The target was hemerythrin from Magelona berkeleyi.

Target sequence: MPSYKCPEPYVWDCSFRTFYQQIDEDHKGLFLATFTVAAFPFSKSALKNLNAVMIQHFVNEENIMKRAEYVGFPEHKKIHDEFLAKLAGFSCPVGQGDIDFAKQWLVDHVKNIDFKYKRQL

Starting binder: SDDDEEDHLLSKLIQKLAKSINNRAEIKRLIAKEIGSSDPRAARAARAVREVFEAFWKANPNQ

In silico complex, binder last:
């Protein structure tokens, strides 16, 4: 699957639009939360916030997929669960490798995995 | 501790600003209000948050 360029600064832009308003608004918050951890890797509160908003977004997105009976939901949820497990292992100060991983993961997840549900939710 | 409270205030401010992410004037207003806070931890947190948003606007002058 292709790897996409991370925006610099790390902020959501229209190339990430899924055209589902709740999901797009959630994604804006995920980009900001990730950027905040990258800017303040010592901050326990920034990392706690990133975990919290990611969990809430995955719950929101998965509920939308379930209600639409999206055929890709089981595979999509597995990807979400695997990322949350990795994110839960981050500790402050968050290392540059973990920051780079989270940044690249979010960009690629939106464009490679989320875009599959366009026009199907 | 002072560091723990400042960290918490930083996170709360980011969450609040995220609700207005498309409104630069509102973000600037809210940051300025927190810089003027009588709580030095809130003021320091707000100055740090300002650095993040100024970097964003410098890179995206039309946002």
């Amino acid at each position: 699957m292709p790897s996409y360029k991370c925006p610099e600064p790390y902020v959501w832009d229209c190339s990430f639009r899924t055209f589902y308003q709740q999901i797009d608004e959630d994604h804006k918050g995920l980009f900001l939360a990730t950027f905040t951890v990258a800017a303040f890797p010592f901050s326990k509160s920034a990392l706690k916030n990133l975990n919290a908003v990611m969990i809430q977004h995955f719950v929101n997105e998965e509920n939308i997929m379930k209600r639409a009976e999206y055929v890709g939901f089981p595979e999509h949820k597995k990807i979400h669960d695997e990322f949350l497990a990795k994110l839960a292992g981050f500790s402050c100060p968050v290392g540059q490798g973990d920051i780079d991983f989270a940044k690249q993961w979010l960009v690629d997840h939106v464009k490679n995995i989320d875009f599959k549900y366009k026009r199907q939710l | 501790s002072d560091d723990d409270e400042e960290d918490h205030l930083l996170s709360k401010l980011i969450q609040k600003l995220a609700k207005s992410i498309n409104n630069r004037a509102e973000i600037k207003r809210l940051i300025a209000k927190e810089i003027g806070s009588s709580d030095p931890r809130a003021a320091r947190a707000a100055r740090a948050v300002r650095e993040v948003f100024e970097a964003f606007w410098k890179a995206n002058p039309n946002q």

Every structure here, and every gain, loss or tie, was a computational estimate rather than a measurement.

## Candidate 1: S11G

S11G was a predicted gain for binding. The starting binder had no reliable placement on the target; this one did, with G11, in its first helix, just grazing target S45. Perhaps dropping the serine side chain let that helix settle closer. This candidate became the incumbent.

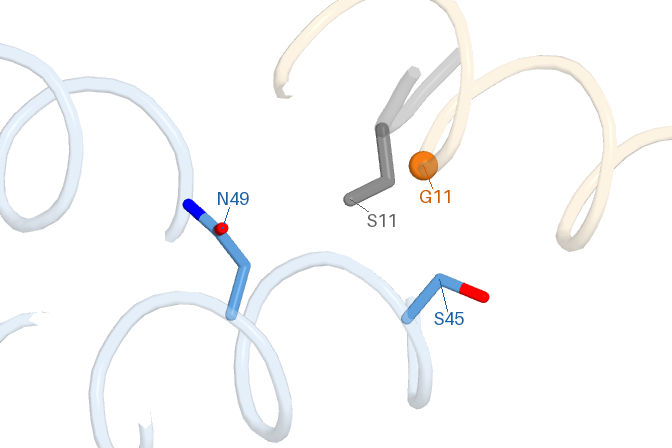
S11G beside target S45 and N49, with the old side chain gray, the new one orange and target residues blue. In every panel, a dashed line is a polar contact in that particular model; some don't hold up in repeat predictions, and the text doesn't count them.

## Candidate 2: I21Y

The binder bearing I21Y was predicted to stick worse than the incumbent. Its loop residue I21 had rested against target K28 and L32, and with tyrosine the placement became uncertain. The larger ring may have fitted poorly there.

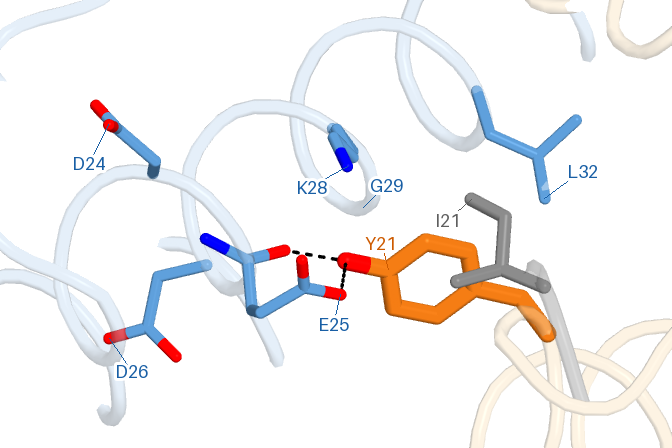
I21Y near target E25, K28 and L32.

## Candidate 3: L10Y

As far as predicted binding went, L10Y was strongly detrimental. L10, in the binder's first helix, had made a hydrophobic contact with target F40. Tyrosine, bulkier and more polar, presumably spoiled that fit, and no dependable complex emerged.

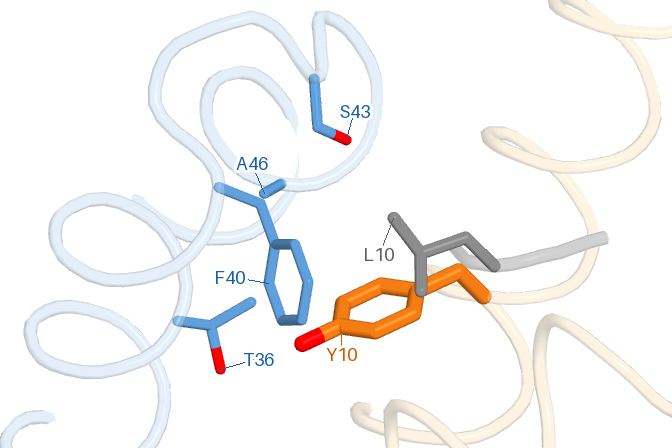
L10Y among target T36, F40, S43 and A46.

## Candidate 4: D7K/N60T/Q63I

D7K/N60T/Q63I was a large loss for modelled binding. D7, in the binder's first helix, had hydrogen-bonded to target S43 and S45, including the S45 backbone, while binder loop residues N60 and Q63 had no lasting contacts. That made D7K the likeliest reason the docking became unreliable, though it was not tested alone.

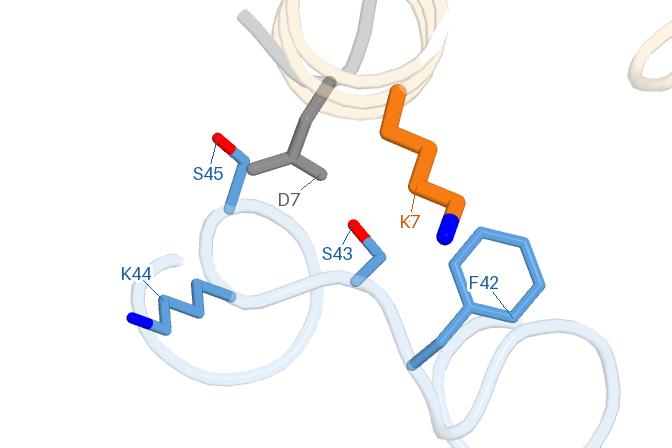
D7K beside target F42, S43, K44 and S45.

## Candidate 5: N22K

With N22K, the binder was expected to stick far worse than the incumbent. Its loop residue N22 had hydrogen-bonded to target E25 and K28; with lysine, no clear arrangement emerged. An amide both donates and accepts hydrogen bonds, whereas lysine only donates, and it may also have repelled target K28.

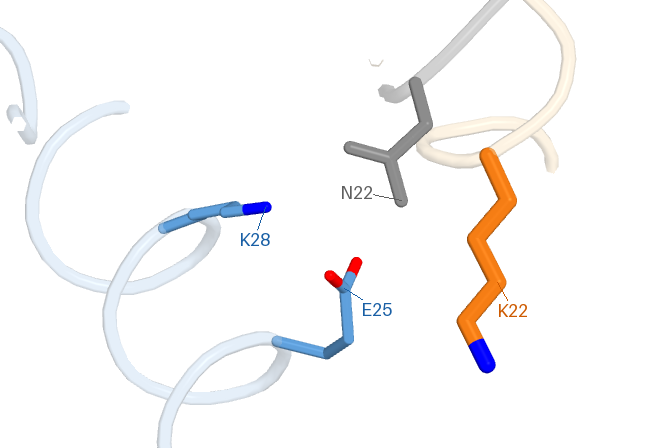
N22K with target E25 and K28.

## Candidate 6: D7E/I21M/A55G

For computed binding, D7E/I21M/A55G was very harmful, leaving the placement in doubt. Glutamate kept the charge but perhaps overreached target S43 and S45. Methionine reshaped the side chain facing target K28 and L32, and glycine may have loosened the binder's third helix, where A55 had no steady contact. These effects could not be separated.

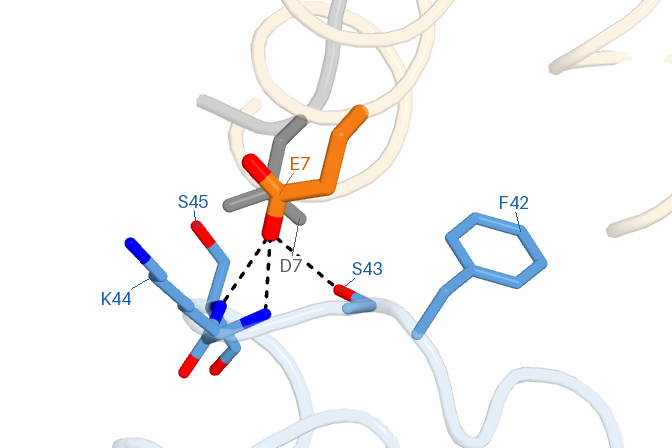
D7E next to target F42, S43, K44 and S45.

## Candidate 7: D7Y

D7Y was a large predicted loss. Here the binder's aspartate was changed alone, and that sufficed to unsettle the complex. An aromatic ring probably could not reproduce the compact hydrogen bonding to target S43 and S45.

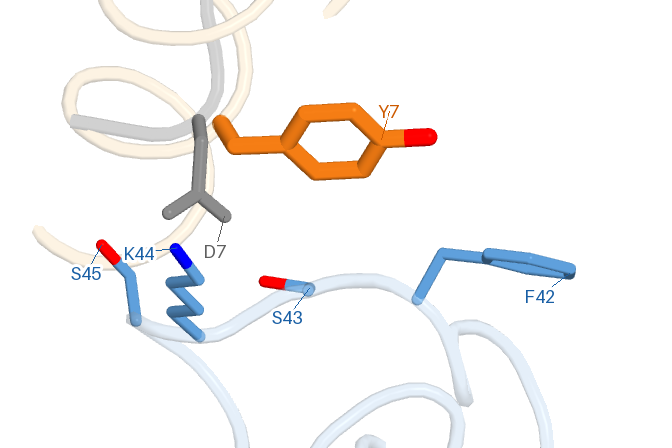
D7Y laid onto the incumbent's pose, near target S43, K44 and S45.

## Candidate 8: L10Y/V52K/A55L

The binder carrying L10Y/V52K/A55L was predicted to hold on far worse than the incumbent, and found no convincing position. L10Y had already been costly alone. In the third helix, V52K put a charge where valine had met target F35 and F40, plausibly a further penalty, while the effect of A55L remained unknown.

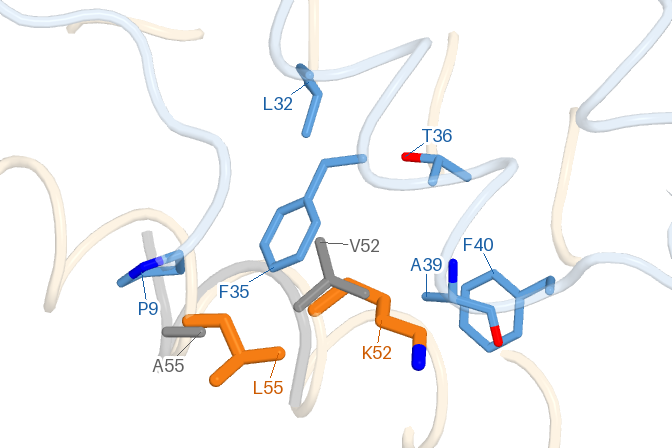
V52K/A55L laid onto the incumbent's pose, near target P9, F35 and F40.

## Candidate 9: H8A

As far as modelled binding went, H8A was about neutral. Histidine and alanine alike only brushed target S45 from the binder's first helix, suggesting that the ring contributed little. The incumbent stayed, still carrying only S11G.

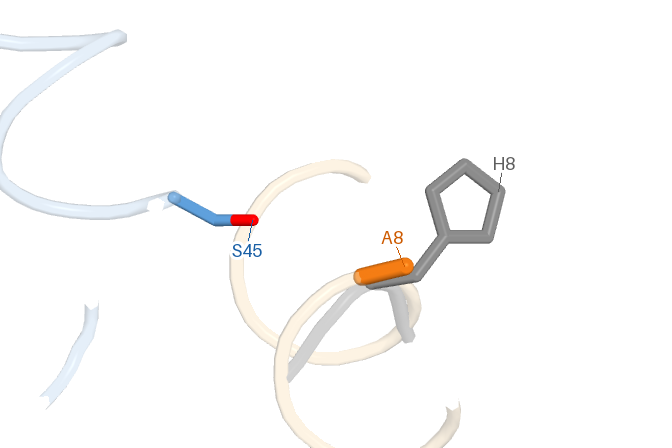
H8A beside target S45.

## Candidate 10: D7S/L10I/N60A

D7S/L10I/N60A was a heavy loss for predicted binding, with no trustworthy placement. Serine lacked aspartate's charge and reach toward target S43 and S45, and isoleucine changed the shape offered to target F40. Either might have mattered more than trimming binder N60, which had no steady partner.

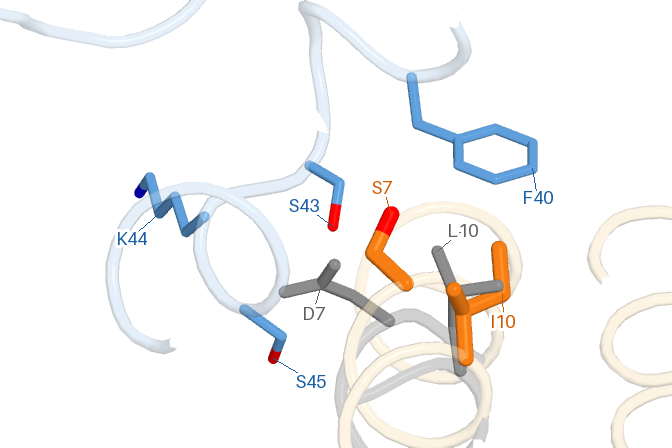
D7S/L10I laid onto the incumbent's pose, near target F40, S43 and S45.

## Candidate 11: D7N

The binder bearing D7N was computed to stick far worse than the incumbent. Consider how small this change was: asparagine is nearly the size of aspartate, yet the docking became uncertain. The hydrogen bonds to target S43 and S45 seemed to need the charged carboxylate itself.

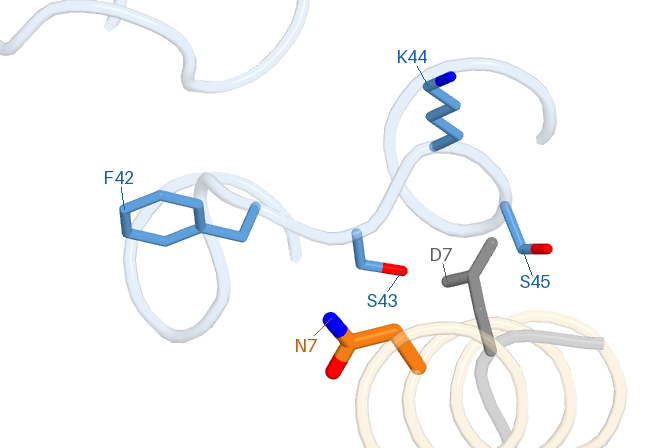
D7N alongside target F42, S43, K44 and S45.

## Candidate 12: F53L

For predicted binding, F53L was detrimental. From the binder's third helix, both side chains only skimmed target L32, and binder I14 even gained a contact with target A46. The contacts did not explain this loss.

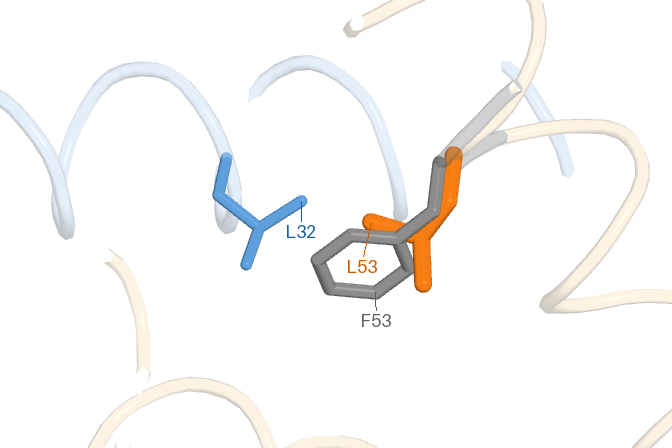
F53L near target L32.

## Candidate 13: Q15E/N22K/F56Y

Q15E/N22K/F56Y was a predicted loss, with no well-defined complex. In the binder, first-helix Q15 had grazed target N49, N22 had bonded to target E25 and K28, and third-helix F56 had leaned on target V11. N22K was the obvious suspect, although the trio fared less badly than that change alone, for reasons the contacts left open.

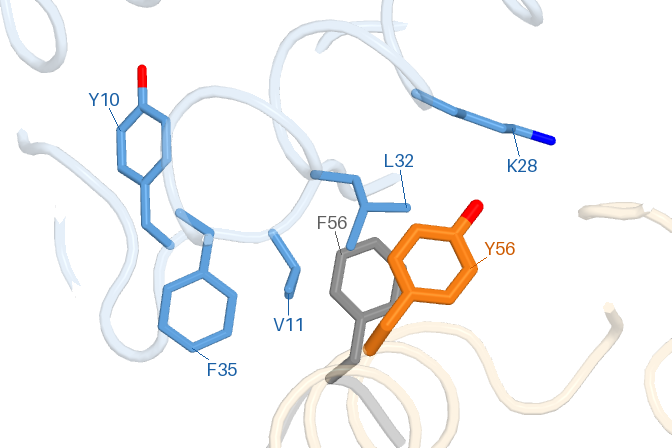
F56Y among target V11, K28, L32 and F35.

## Candidate 14: I14F

With I14F, the binder was expected to stick less well than the incumbent. From the first helix, phenylalanine kept isoleucine's contact with target T36 and also reached target F40, but binder L10 lost its hold on F40. The ring may simply have displaced a more useful neighbour.

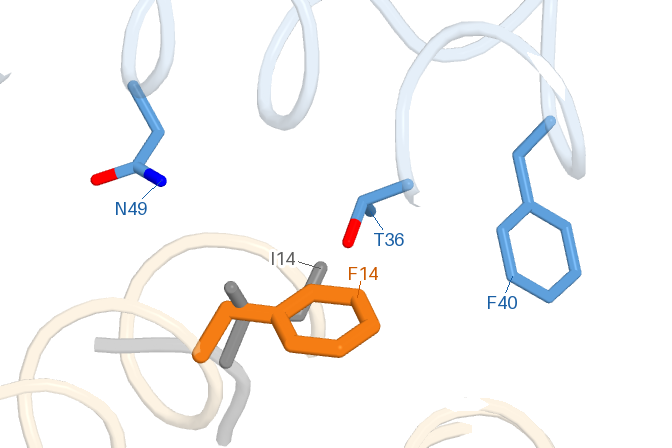
I14F with target T36, F40 and N49.

## Candidate 15: D7W/H8L/F56Y

As for computed binding, D7W/H8L/F56Y was severely detrimental, and the binder had no assured position. Losing the aspartate that bonded to target S43 and S45 was probably enough. Any part played by H8L, near target S45, or F56Y, at target V11, could not be isolated.

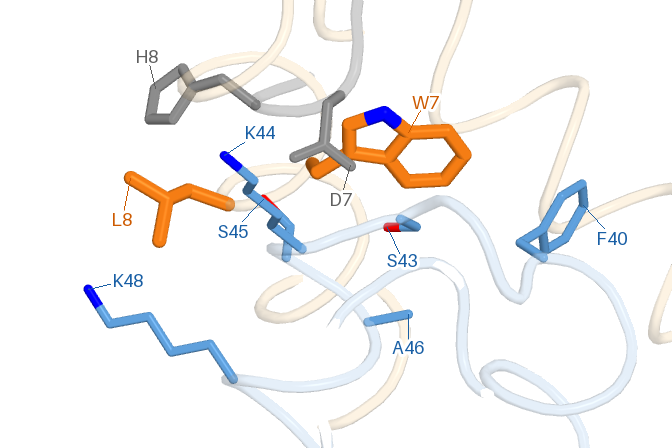
D7W/H8L near target S43, K44, S45 and A46.

## Candidate 16: A48G

A48G was a large predicted gain for binding. In the binder's third helix, alanine had pressed against target F40; glycine scarcely touched it, and the binder shifted. Its I14 moved from target T36 to A46 and N49, its F56 picked up target K28, and its V52 let go of target F40. Removing a methyl group apparently allowed a better overall fit, despite glycine's usual cost in a helix. S11G/A48G became the incumbent.

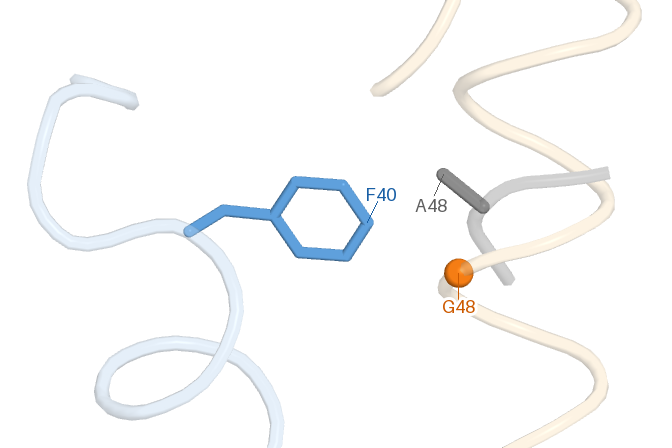
A48G beside target F40.

## Candidate 17: D3Q/S20A/V52I

The binder bearing D3Q/S20A/V52I was predicted to stick better than the incumbent. In its first helix, Q3 lay against target F42, where D3 had lacked a steady partner; position 20 had none before or after. In its third helix, the larger I52 kept valine's contact with target F35 and added target T36. Either new contact could have helped, and all three changes were carried forward.

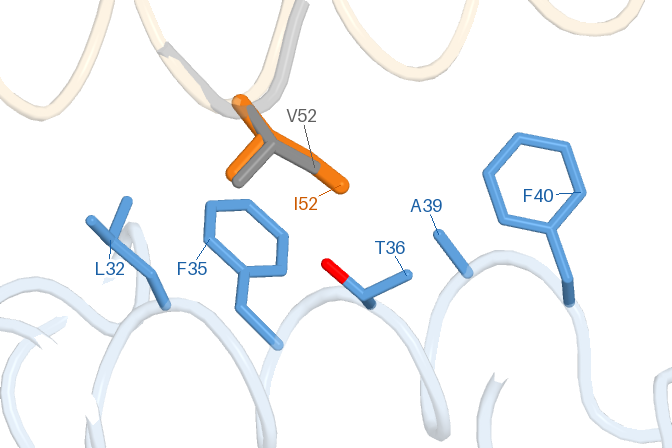
V52I among target L32, F35, T36 and F40.

## What the predictions favored

The best design overall carried D3Q/S11G/S20A/A48G/V52I. It had a confidently modelled interface and was predicted to bind far better than the start.

Final binder: SDQDEEDHLLGKLIQKLAKAINNRAEIKRLIAKEIGSSDPRAARAARGVREIFEAFWKANPNQ

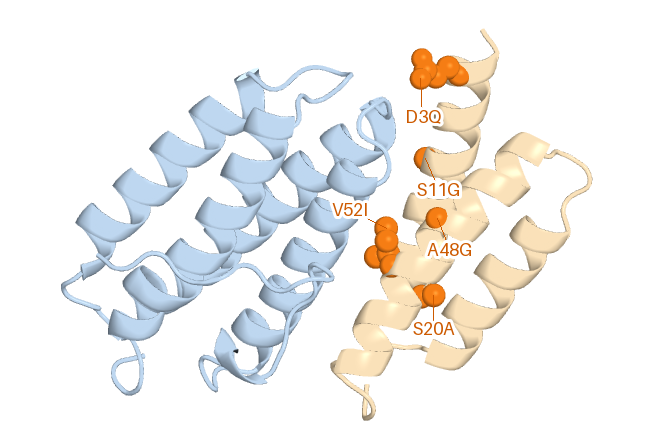
The whole final complex, with the target pale blue, the binder pale orange and side chains that differ from the start as orange spheres.

So what did this target want from a binder? Most consistently, the predictions favored aspartate at binder position 7, hydrogen-bonded in the final complex to target S43 and S45 and the backbone of K44 and S45. Every candidate that replaced it fared far worse.

They also favored well-fitted hydrophobic side chains. On the binder's first helix, L10 met target F40, and I14 met target A46 and N49. On its third, V49 met target F40, I52 target F35 and T36, F53 target L32, A55 target P9, and F56 target V11, K28 and L32. Near the binder's ends, polar Q3, N60 and Q63 reached target F42, W12 and K28 respectively, though their individual worth was untested. At binder positions 11 and 48, the predictions preferred glycine, probably for the room it left.

Finally, they argued against aromatic rings at binder positions 10, 14 and 21, leucine at 53 and lysine at 22. Those changes were all tried before the binder shifted, and positions 21 and 22 were not among its final contacts.